Target, the cysteine-rich CPCC protein from Gammaproteobacteria (possibly one domain of it): MFLDMREESRTVECPCCGYICLKSGEYGEICQICYWEYDEEVEFRGTNPSVLNHGLTLIEARNNFDQFGACEERLVQYCLPPEARKEYKHVSET

Starting nanobody, numbered sequentially along the chain: QVQLQESGGGSVQAGGSLKLSCAASGRTSRIAVMGWFRQAPGQDREFVATIKRNGNTDYADSVKGRFTISRDNAKNTGYLQMNSLKPEDTAVYYCAAGRPPRYGGDIEYDYWGQGTQVTVSS

Structure prediction before any mutation:
Amino acid sequence: MFLDMREESRTVECPCCGYICLKSGEYGEICQICYWEYDEEVEFRGTNPSVLNHGLTLIEARNNFDQFGACEERLVQYCLPPEARKEYKHVSET
Amino acid sequence: QVQLQESGGGSVQAGGSLKLSCAASGRTSRIAVMGWFRQAPGQDREFVATIKRNGNTDYADSVKGRFTISRDNAKNTGYLQMNSLKPEDTAVYYCAAGRPPRYGGDIEYDYWGQGTQVTVSS
Repeated sequence: MFLDMREESRTVECPCCGYICLKSGEYGEICQICYWEYDEEVEFRGTNPSVLNHGLTLIEARNNFDQFGACEERLVQYCLPPEARKEYKHVSET
Repeated sequence: QVQLQESGGGSVQAGGSLKLSCAASGRTSRIAVMGWFRQAPGQDREFVATIKRNGNTDYADSVKGRFTISRDNAKNTGYLQMNSLKPEDTAVYYCAAGRPPRYGGDIEYDYWGQGTQVTVSS
């Protein structure tokens, strides 16, 4: 019971992968699905480099997620496996 | 901002089994890797096992085939199943949690539990 409430409190979209998988969307929250570290300063258009993500732009991260399943290829092994993503809704489904 | 709590330690005779648990709380999104380390009296802390969020594992040679690390990502809990225990496995076992290397290095274990004693009698 205690832990089930935490899964249901995830209401914030990850701007990289599009899954509604973040708890608060606070600066520096890490997406478990694609490993994007939330950086509200790069939200607009996604062309600005993110300091929290080693200079990666959101556009680059989205392309990497489409290609590899993580915001950077080297991080795939630190992300939830693809079958675990079905526990989360994607913004295309809402 | 991550807290780790170990449980499941105790005493067992050689050849026996124990299962350790490590419950994580706090900003658990930062936990990409969970690991187990151990320290026997008078020795340095040594690596035992690690598991990444995708399920990939690695083990010290001294425990391969006897120990199995696992994790439940939904519960933010890691486990170490220890079988065929030997007196040489006697140590304080520490759970650790960390992040991928940012610049191409070793995994950074930022968070540590208090440790749980495992004692194996002959």

All structures and effects on binding described here come from computational prediction, not from laboratory measurement.

## Variant 1

K52→G/R53→F in CDR2 is predicted to impair binding relative to the starting design, which is the initial template. In the template, K52 hydrogen-bonds to target Q77, while R53 lies against target Q32, Y78, C79 and L80 and bonds to the Y78 backbone. Neither replacement can form side-chain hydrogen bonds, which may be why the variant cannot be placed reliably.

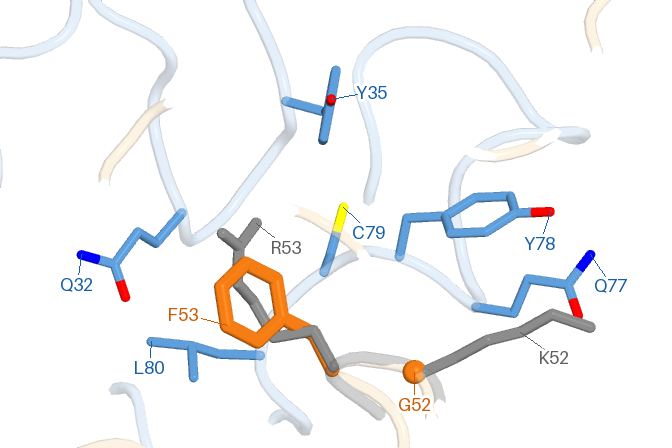
K52→G/R53→F laid onto the template's pose, with old side chains in gray, new ones in orange and target residues, including Q32, Q77 and Y78, in blue. Here and below, any dashes link polar atoms that lie close in one sampled model; the text goes by what most predictions agree on, which may be fewer bonds.

## Variant 2

Predicted affinity is much lower with A32→F/V33→R in CDR1. Both original side chains rest on target Y78, and A32 also meets target Y35. The variant has no dependable binding mode, plausibly because there is too little room for large side chains beside these rings.

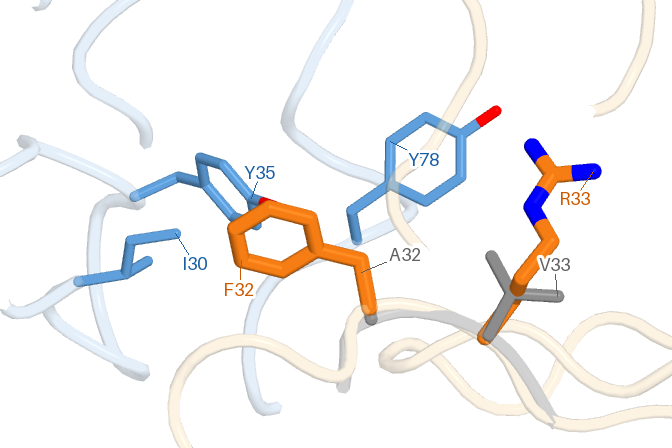
A32→F/V33→R on the template's pose, beside target I30, Y35 and Y78.

## Variant 3

G26→V/P100→S/R102→P is computed to be strongly unfavorable. In the template's CDR3, P100 nestles against target Y35, L75 and Y78, and R102 hydrogen-bonds to target H54; G26 in CDR1 has no lasting contact. Serine may cover the hydrophobic patch poorly, but the variant's placement is uncertain and no single edit can be blamed.

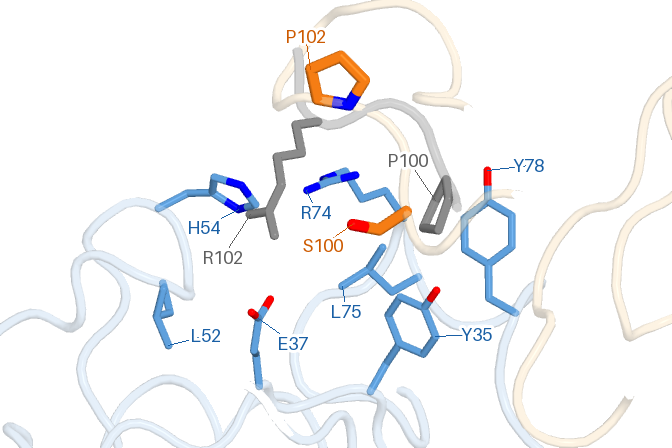
P100→S/R102→P near target Y35, H54, L75 and Y78.

## Variant 4

A32→G/K52→A/R53→A is predicted to destabilize the complex severely. Each edit shortens a binder side chain that touches target Y78, and no well-defined arrangement emerges. Together with variant 2, this suggests that the fit around that tyrosine is sensitive to both adding and removing bulk.

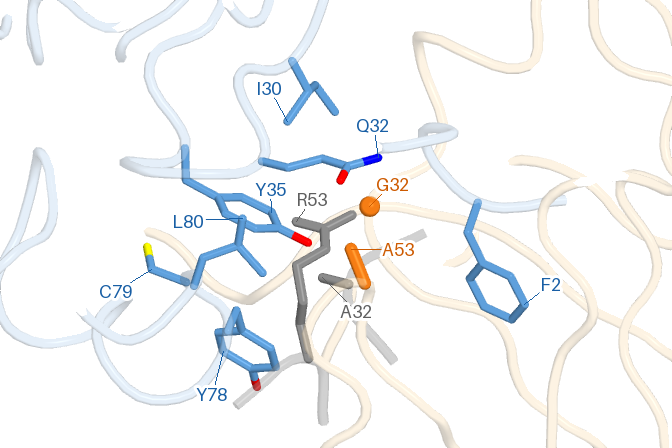
A32→G/R53→A near target Q32, Y35 and Y78.

## Variant 5

With R53→K/N54→R/R102→T, predicted affinity is lower. Binder K53 hydrogen-bonds to target Q32 but lacks arginine's bond to the Y78 backbone. Binder R54 reaches further, to target V76, L80, P81 and P82, while T102 lets go of target H54. Elsewhere, binder N56 and Y103 gain contacts as S29 and V33 lose theirs. The gains apparently do not make up for the losses.

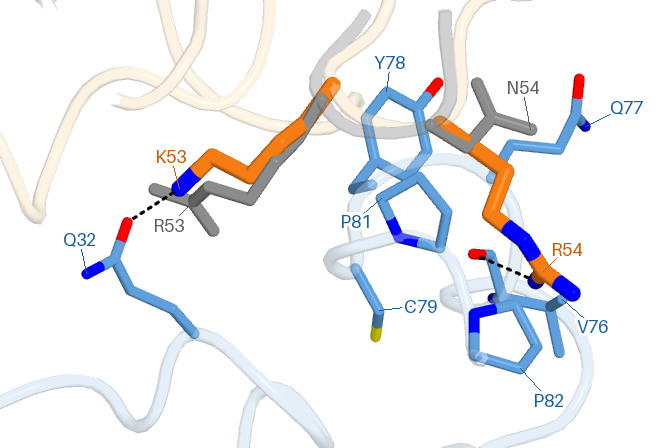
R53→K/N54→R with target Q32, V76, Q77 and Y78.

## Variant 6

G26→S/R53→K is predicted to impair binding greatly. Binder G26 has no steady partner, so the likelier cause is at position 53, although the variant's geometry is too uncertain to confirm it. Lysine keeps the charge but lacks arginine's flat guanidinium group, which can stack and donate hydrogen bonds at once.

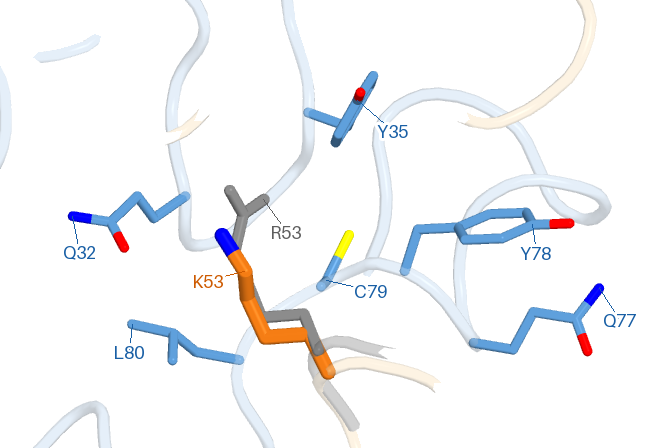
R53→K among target Q32, Y78, C79 and L80.

## Variant 7

R99→K/R102→D in CDR3 is predicted to stabilize the complex, and this variant becomes the template. Binder position 99 only grazes target Y35 before and after. D102 gives up arginine's hydrogen bond to target H54, while binder Y103 settles against target R74. That packing, or less positive charge near target R74, may help, but the edits are not tested separately.

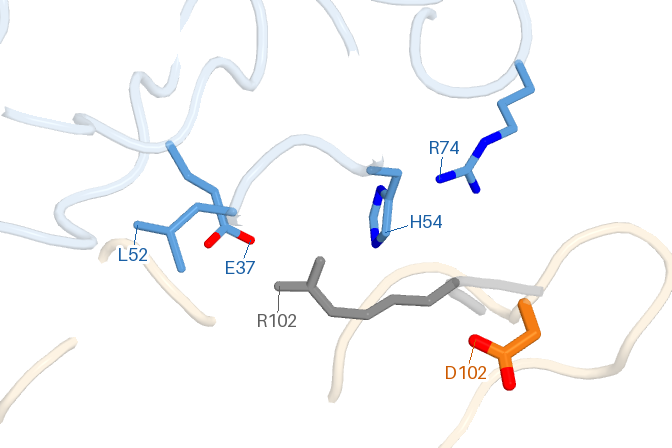
R102→D near target E37, H54 and R74.

## Variant 8

R53→W alone is computed to be highly unfavorable. The template's arginine fits against target Q32, Y78, C79 and L80, whereas the tryptophan variant finds no reliable position. A rigid, bulky ring seems unable to reproduce that fit along with the bond to the target Y78 backbone.

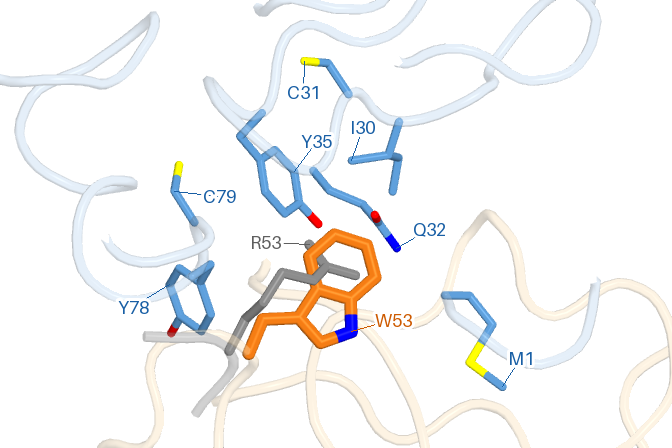
R53→W near target I30, Q32, Y35 and Y78.

## Variant 9

Predicted affinity is essentially unchanged by R27→N/T28→E/N56→H, so the template stays. In CDR1, glancing contacts give way to a hydrogen bond from N27 to the target G28 backbone and a salt bridge from E28 to target K23. Binder position 56 still only brushes target Q77, and binder V33 slips off target Y78. The new polar pairs may gain little over contact with water.

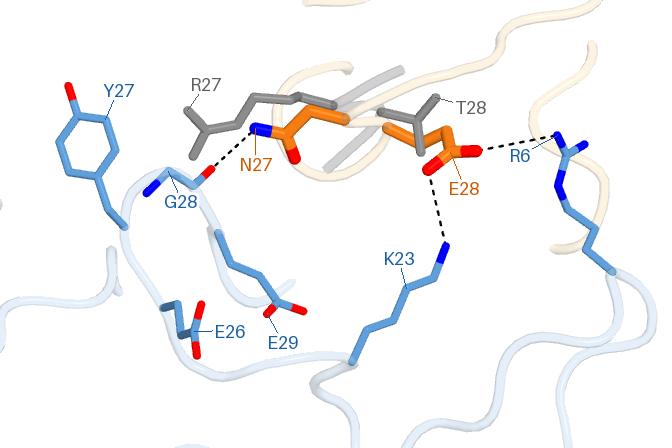
R27→N/T28→E beside target K23, E26 and G28.

## Variant 10

S29→D/N54→S/G104→S is predicted to improve binding, and all three edits carry forward. Binder S54 keeps the main-chain pairing with target Q77 and C79 and adds a hydrogen bond to the Q77 backbone. Binder D29 retains serine's bond to the target I30 backbone, and position 104 makes no steady contact either way. The short hydroxyl side chain at 54 is a plausible contributor, though it is not isolated.

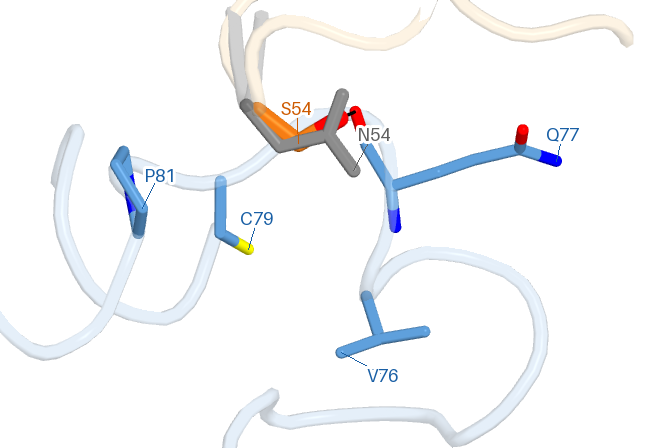
N54→S beside target V76, Q77, C79 and P81.

## Variant 11

R53→K/N56→I is predicted to destabilize the complex sharply. Binder N56 only skims target Q77, whereas R53 is closely engaged around target Y78. No trustworthy structure results, but the parallel with variant 6 points toward the lysine.

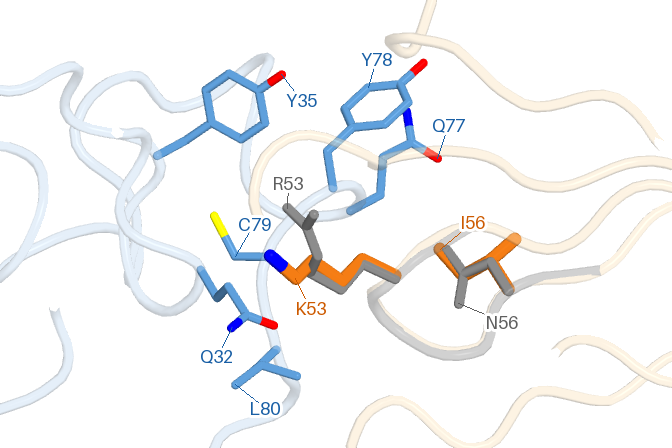
R53→K/N56→I on the template's pose, with target Q32, Q77 and Y78.

## Variant 12

Y103→S in CDR3 is computed to be roughly neutral and is not kept. In the current template, the tyrosine has only a faint contact with target H54, and serine has no persistent one. The aromatic ring appears dispensable here.

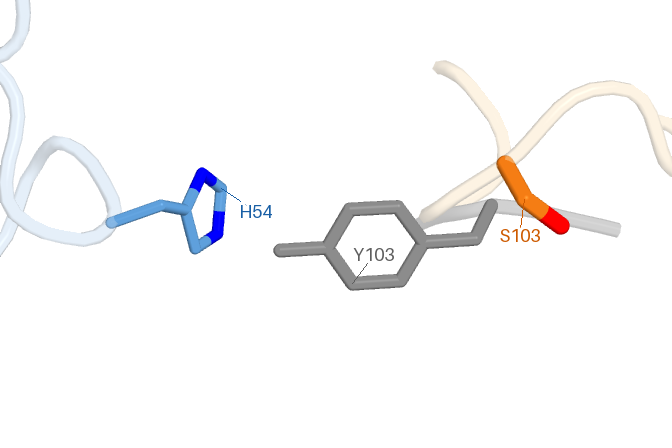
Y103→S near target H54.

## Variant 13

Predicted affinity is far lower for P100→F/Y103→Q. Binder P100 contacts target Y35, L75 and Y78, but phenylalanine keeps only Y35, and binder Q103 has no steady partner. Since position 103 tolerates serine, the loss probably comes from position 100, where compact proline seems to fit better than a larger ring.

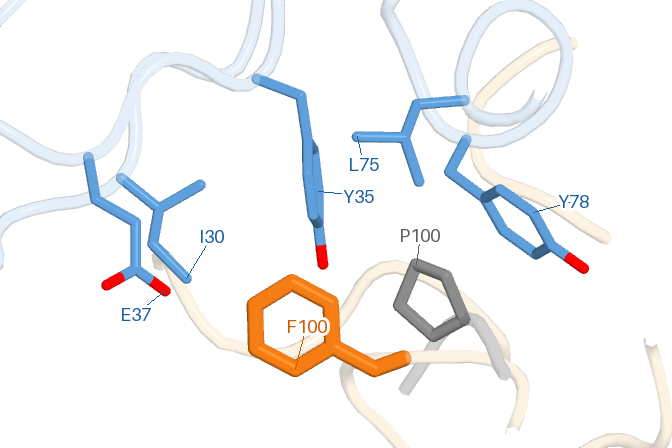
P100→F with target Y35, L75 and Y78.

## Variant 14

P101→S in CDR3 is computed to be favorable and enters the template. The backbone hydrogen bond from this position to target R74 fades to a marginal contact. Binder D102 now meets target H54 and binder D29 meets target E29, while binder A32 and P100 lose target Y35 and L75, respectively. These mixed changes do not clearly explain the gain; removing a proline may let the loop settle differently.

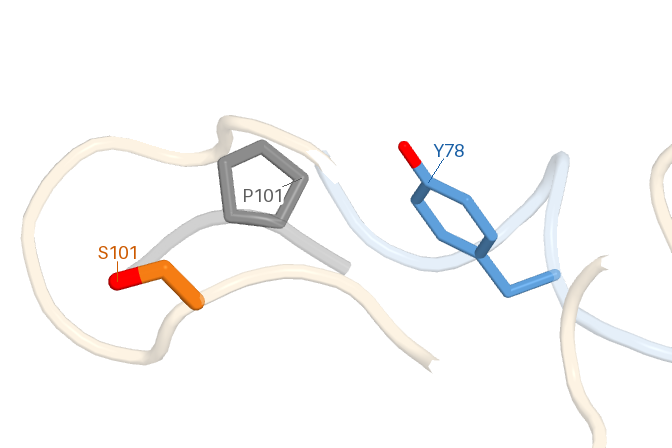
P101→S with target Y78.

## Variant 15

K52→A/R53→S/K99→N is predicted to impair binding heavily. Binder A52 loses the hydrogen bond to target Q77. S53 still bonds to the target Y78 backbone but no longer reaches target Q32, C79 or L80. Binder N99 trades contact with target I30 for a bond to target Y35, and binder R30 gains a salt bridge to target E37. The reach of the long CDR2 side chains seems to matter more than these additions.

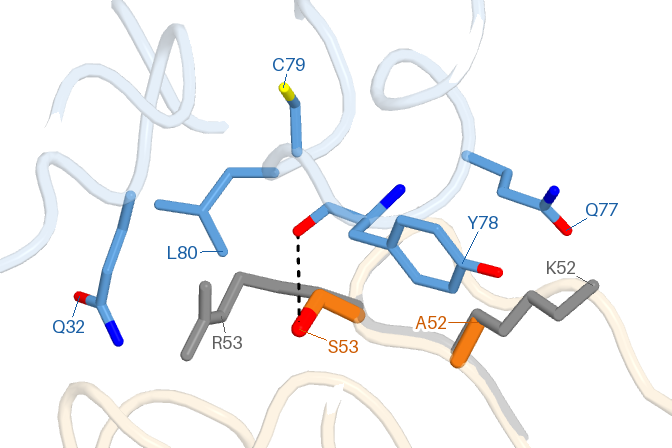
K52→A/R53→S near target Q32, Q77, Y78 and L80.

## Variant 16

The charge reversal R53→E makes predicted affinity much lower. Glutamate touches the same target residues as arginine and hydrogen-bonds to target Q32, but the bond to the target Y78 backbone disappears. A carboxylate cannot donate to a backbone carbonyl, so filling the space is apparently not enough.

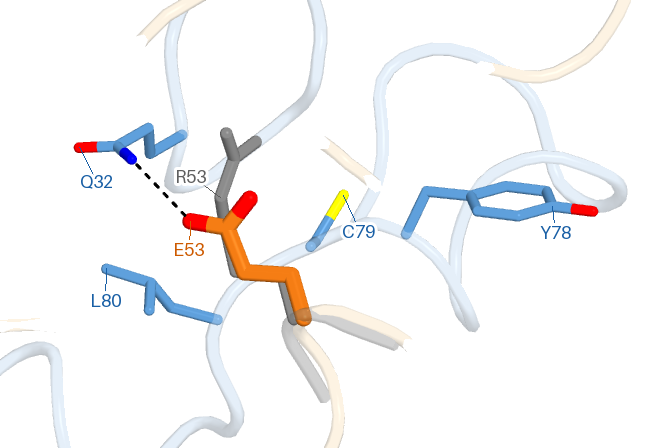
R53→E among target Q32, Y78, C79 and L80.

## Variant 17

P100→W/I107→M in CDR3 is predicted to destabilize the complex greatly. Binder P100 sits against target Y35 and Y78, while I107 hardly reaches Y78. The variant's placement is unresolved, but a poor fit for a bulky ring at position 100 would agree with variant 13.

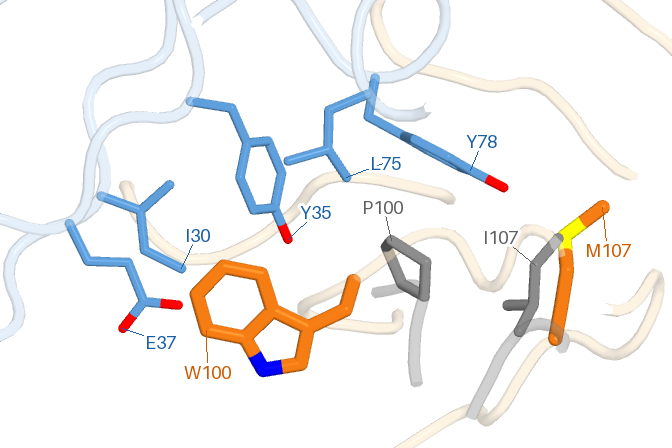
P100→W/I107→M on the template's pose, beside target Y35, L75 and Y78.

## What the predictions favor

The best design is variant 14, which carries S29→D/N54→S/R99→K/P101→S/R102→D/G104→S. Its interface is confidently modelled, and its predicted affinity is much higher than that of the starting design.

Final sequence: QVQLQESGGGSVQAGGSLKLSCAASGRTDRIAVMGWFRQAPGQDREFVATIKRSGNTDYADSVKGRFTISRDNAKNTGYLQMNSLKPEDTAVYYCAAGKPSDYSGDIEYDYWGQGTQVTVSS

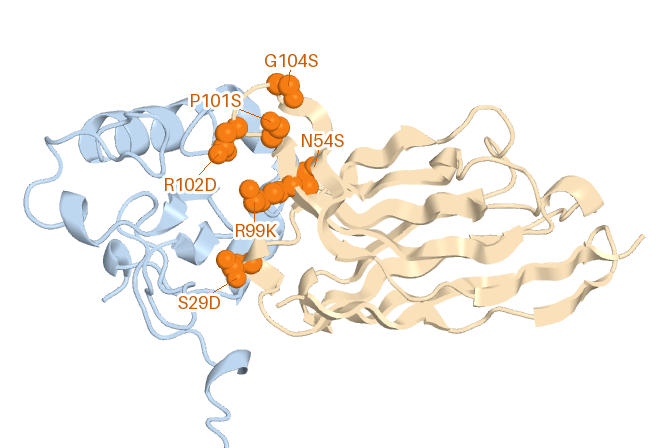
The whole final complex, with the target in pale blue, the binder in pale orange and side chains that differ from the start as orange spheres.

The predictions favor a binder that surrounds target Y78 with all three CDRs. The clearest preference is for arginine at binder position 53, which combines broad packing with a bond to the target backbone. Evidence from combined edits also supports lysine at 52 and serine at 54 against target Q77, small nonpolar side chains at 32 and 33, and proline at 100 against target Y35 and Y78.

The surrounding binder positions allow more change. Serine is preferred to proline at 101, and 103 does not need a ring. In the final model, binder D29 and K99 contact target I30, and binder D102 bonds to target H54 despite the nearby negative charge of target E37.

The predictions argue against replacing binder R53, even with lysine, and against enlarging or trimming the side chains around target Y78. Extra polar contacts at the edge of the site do not necessarily raise predicted affinity.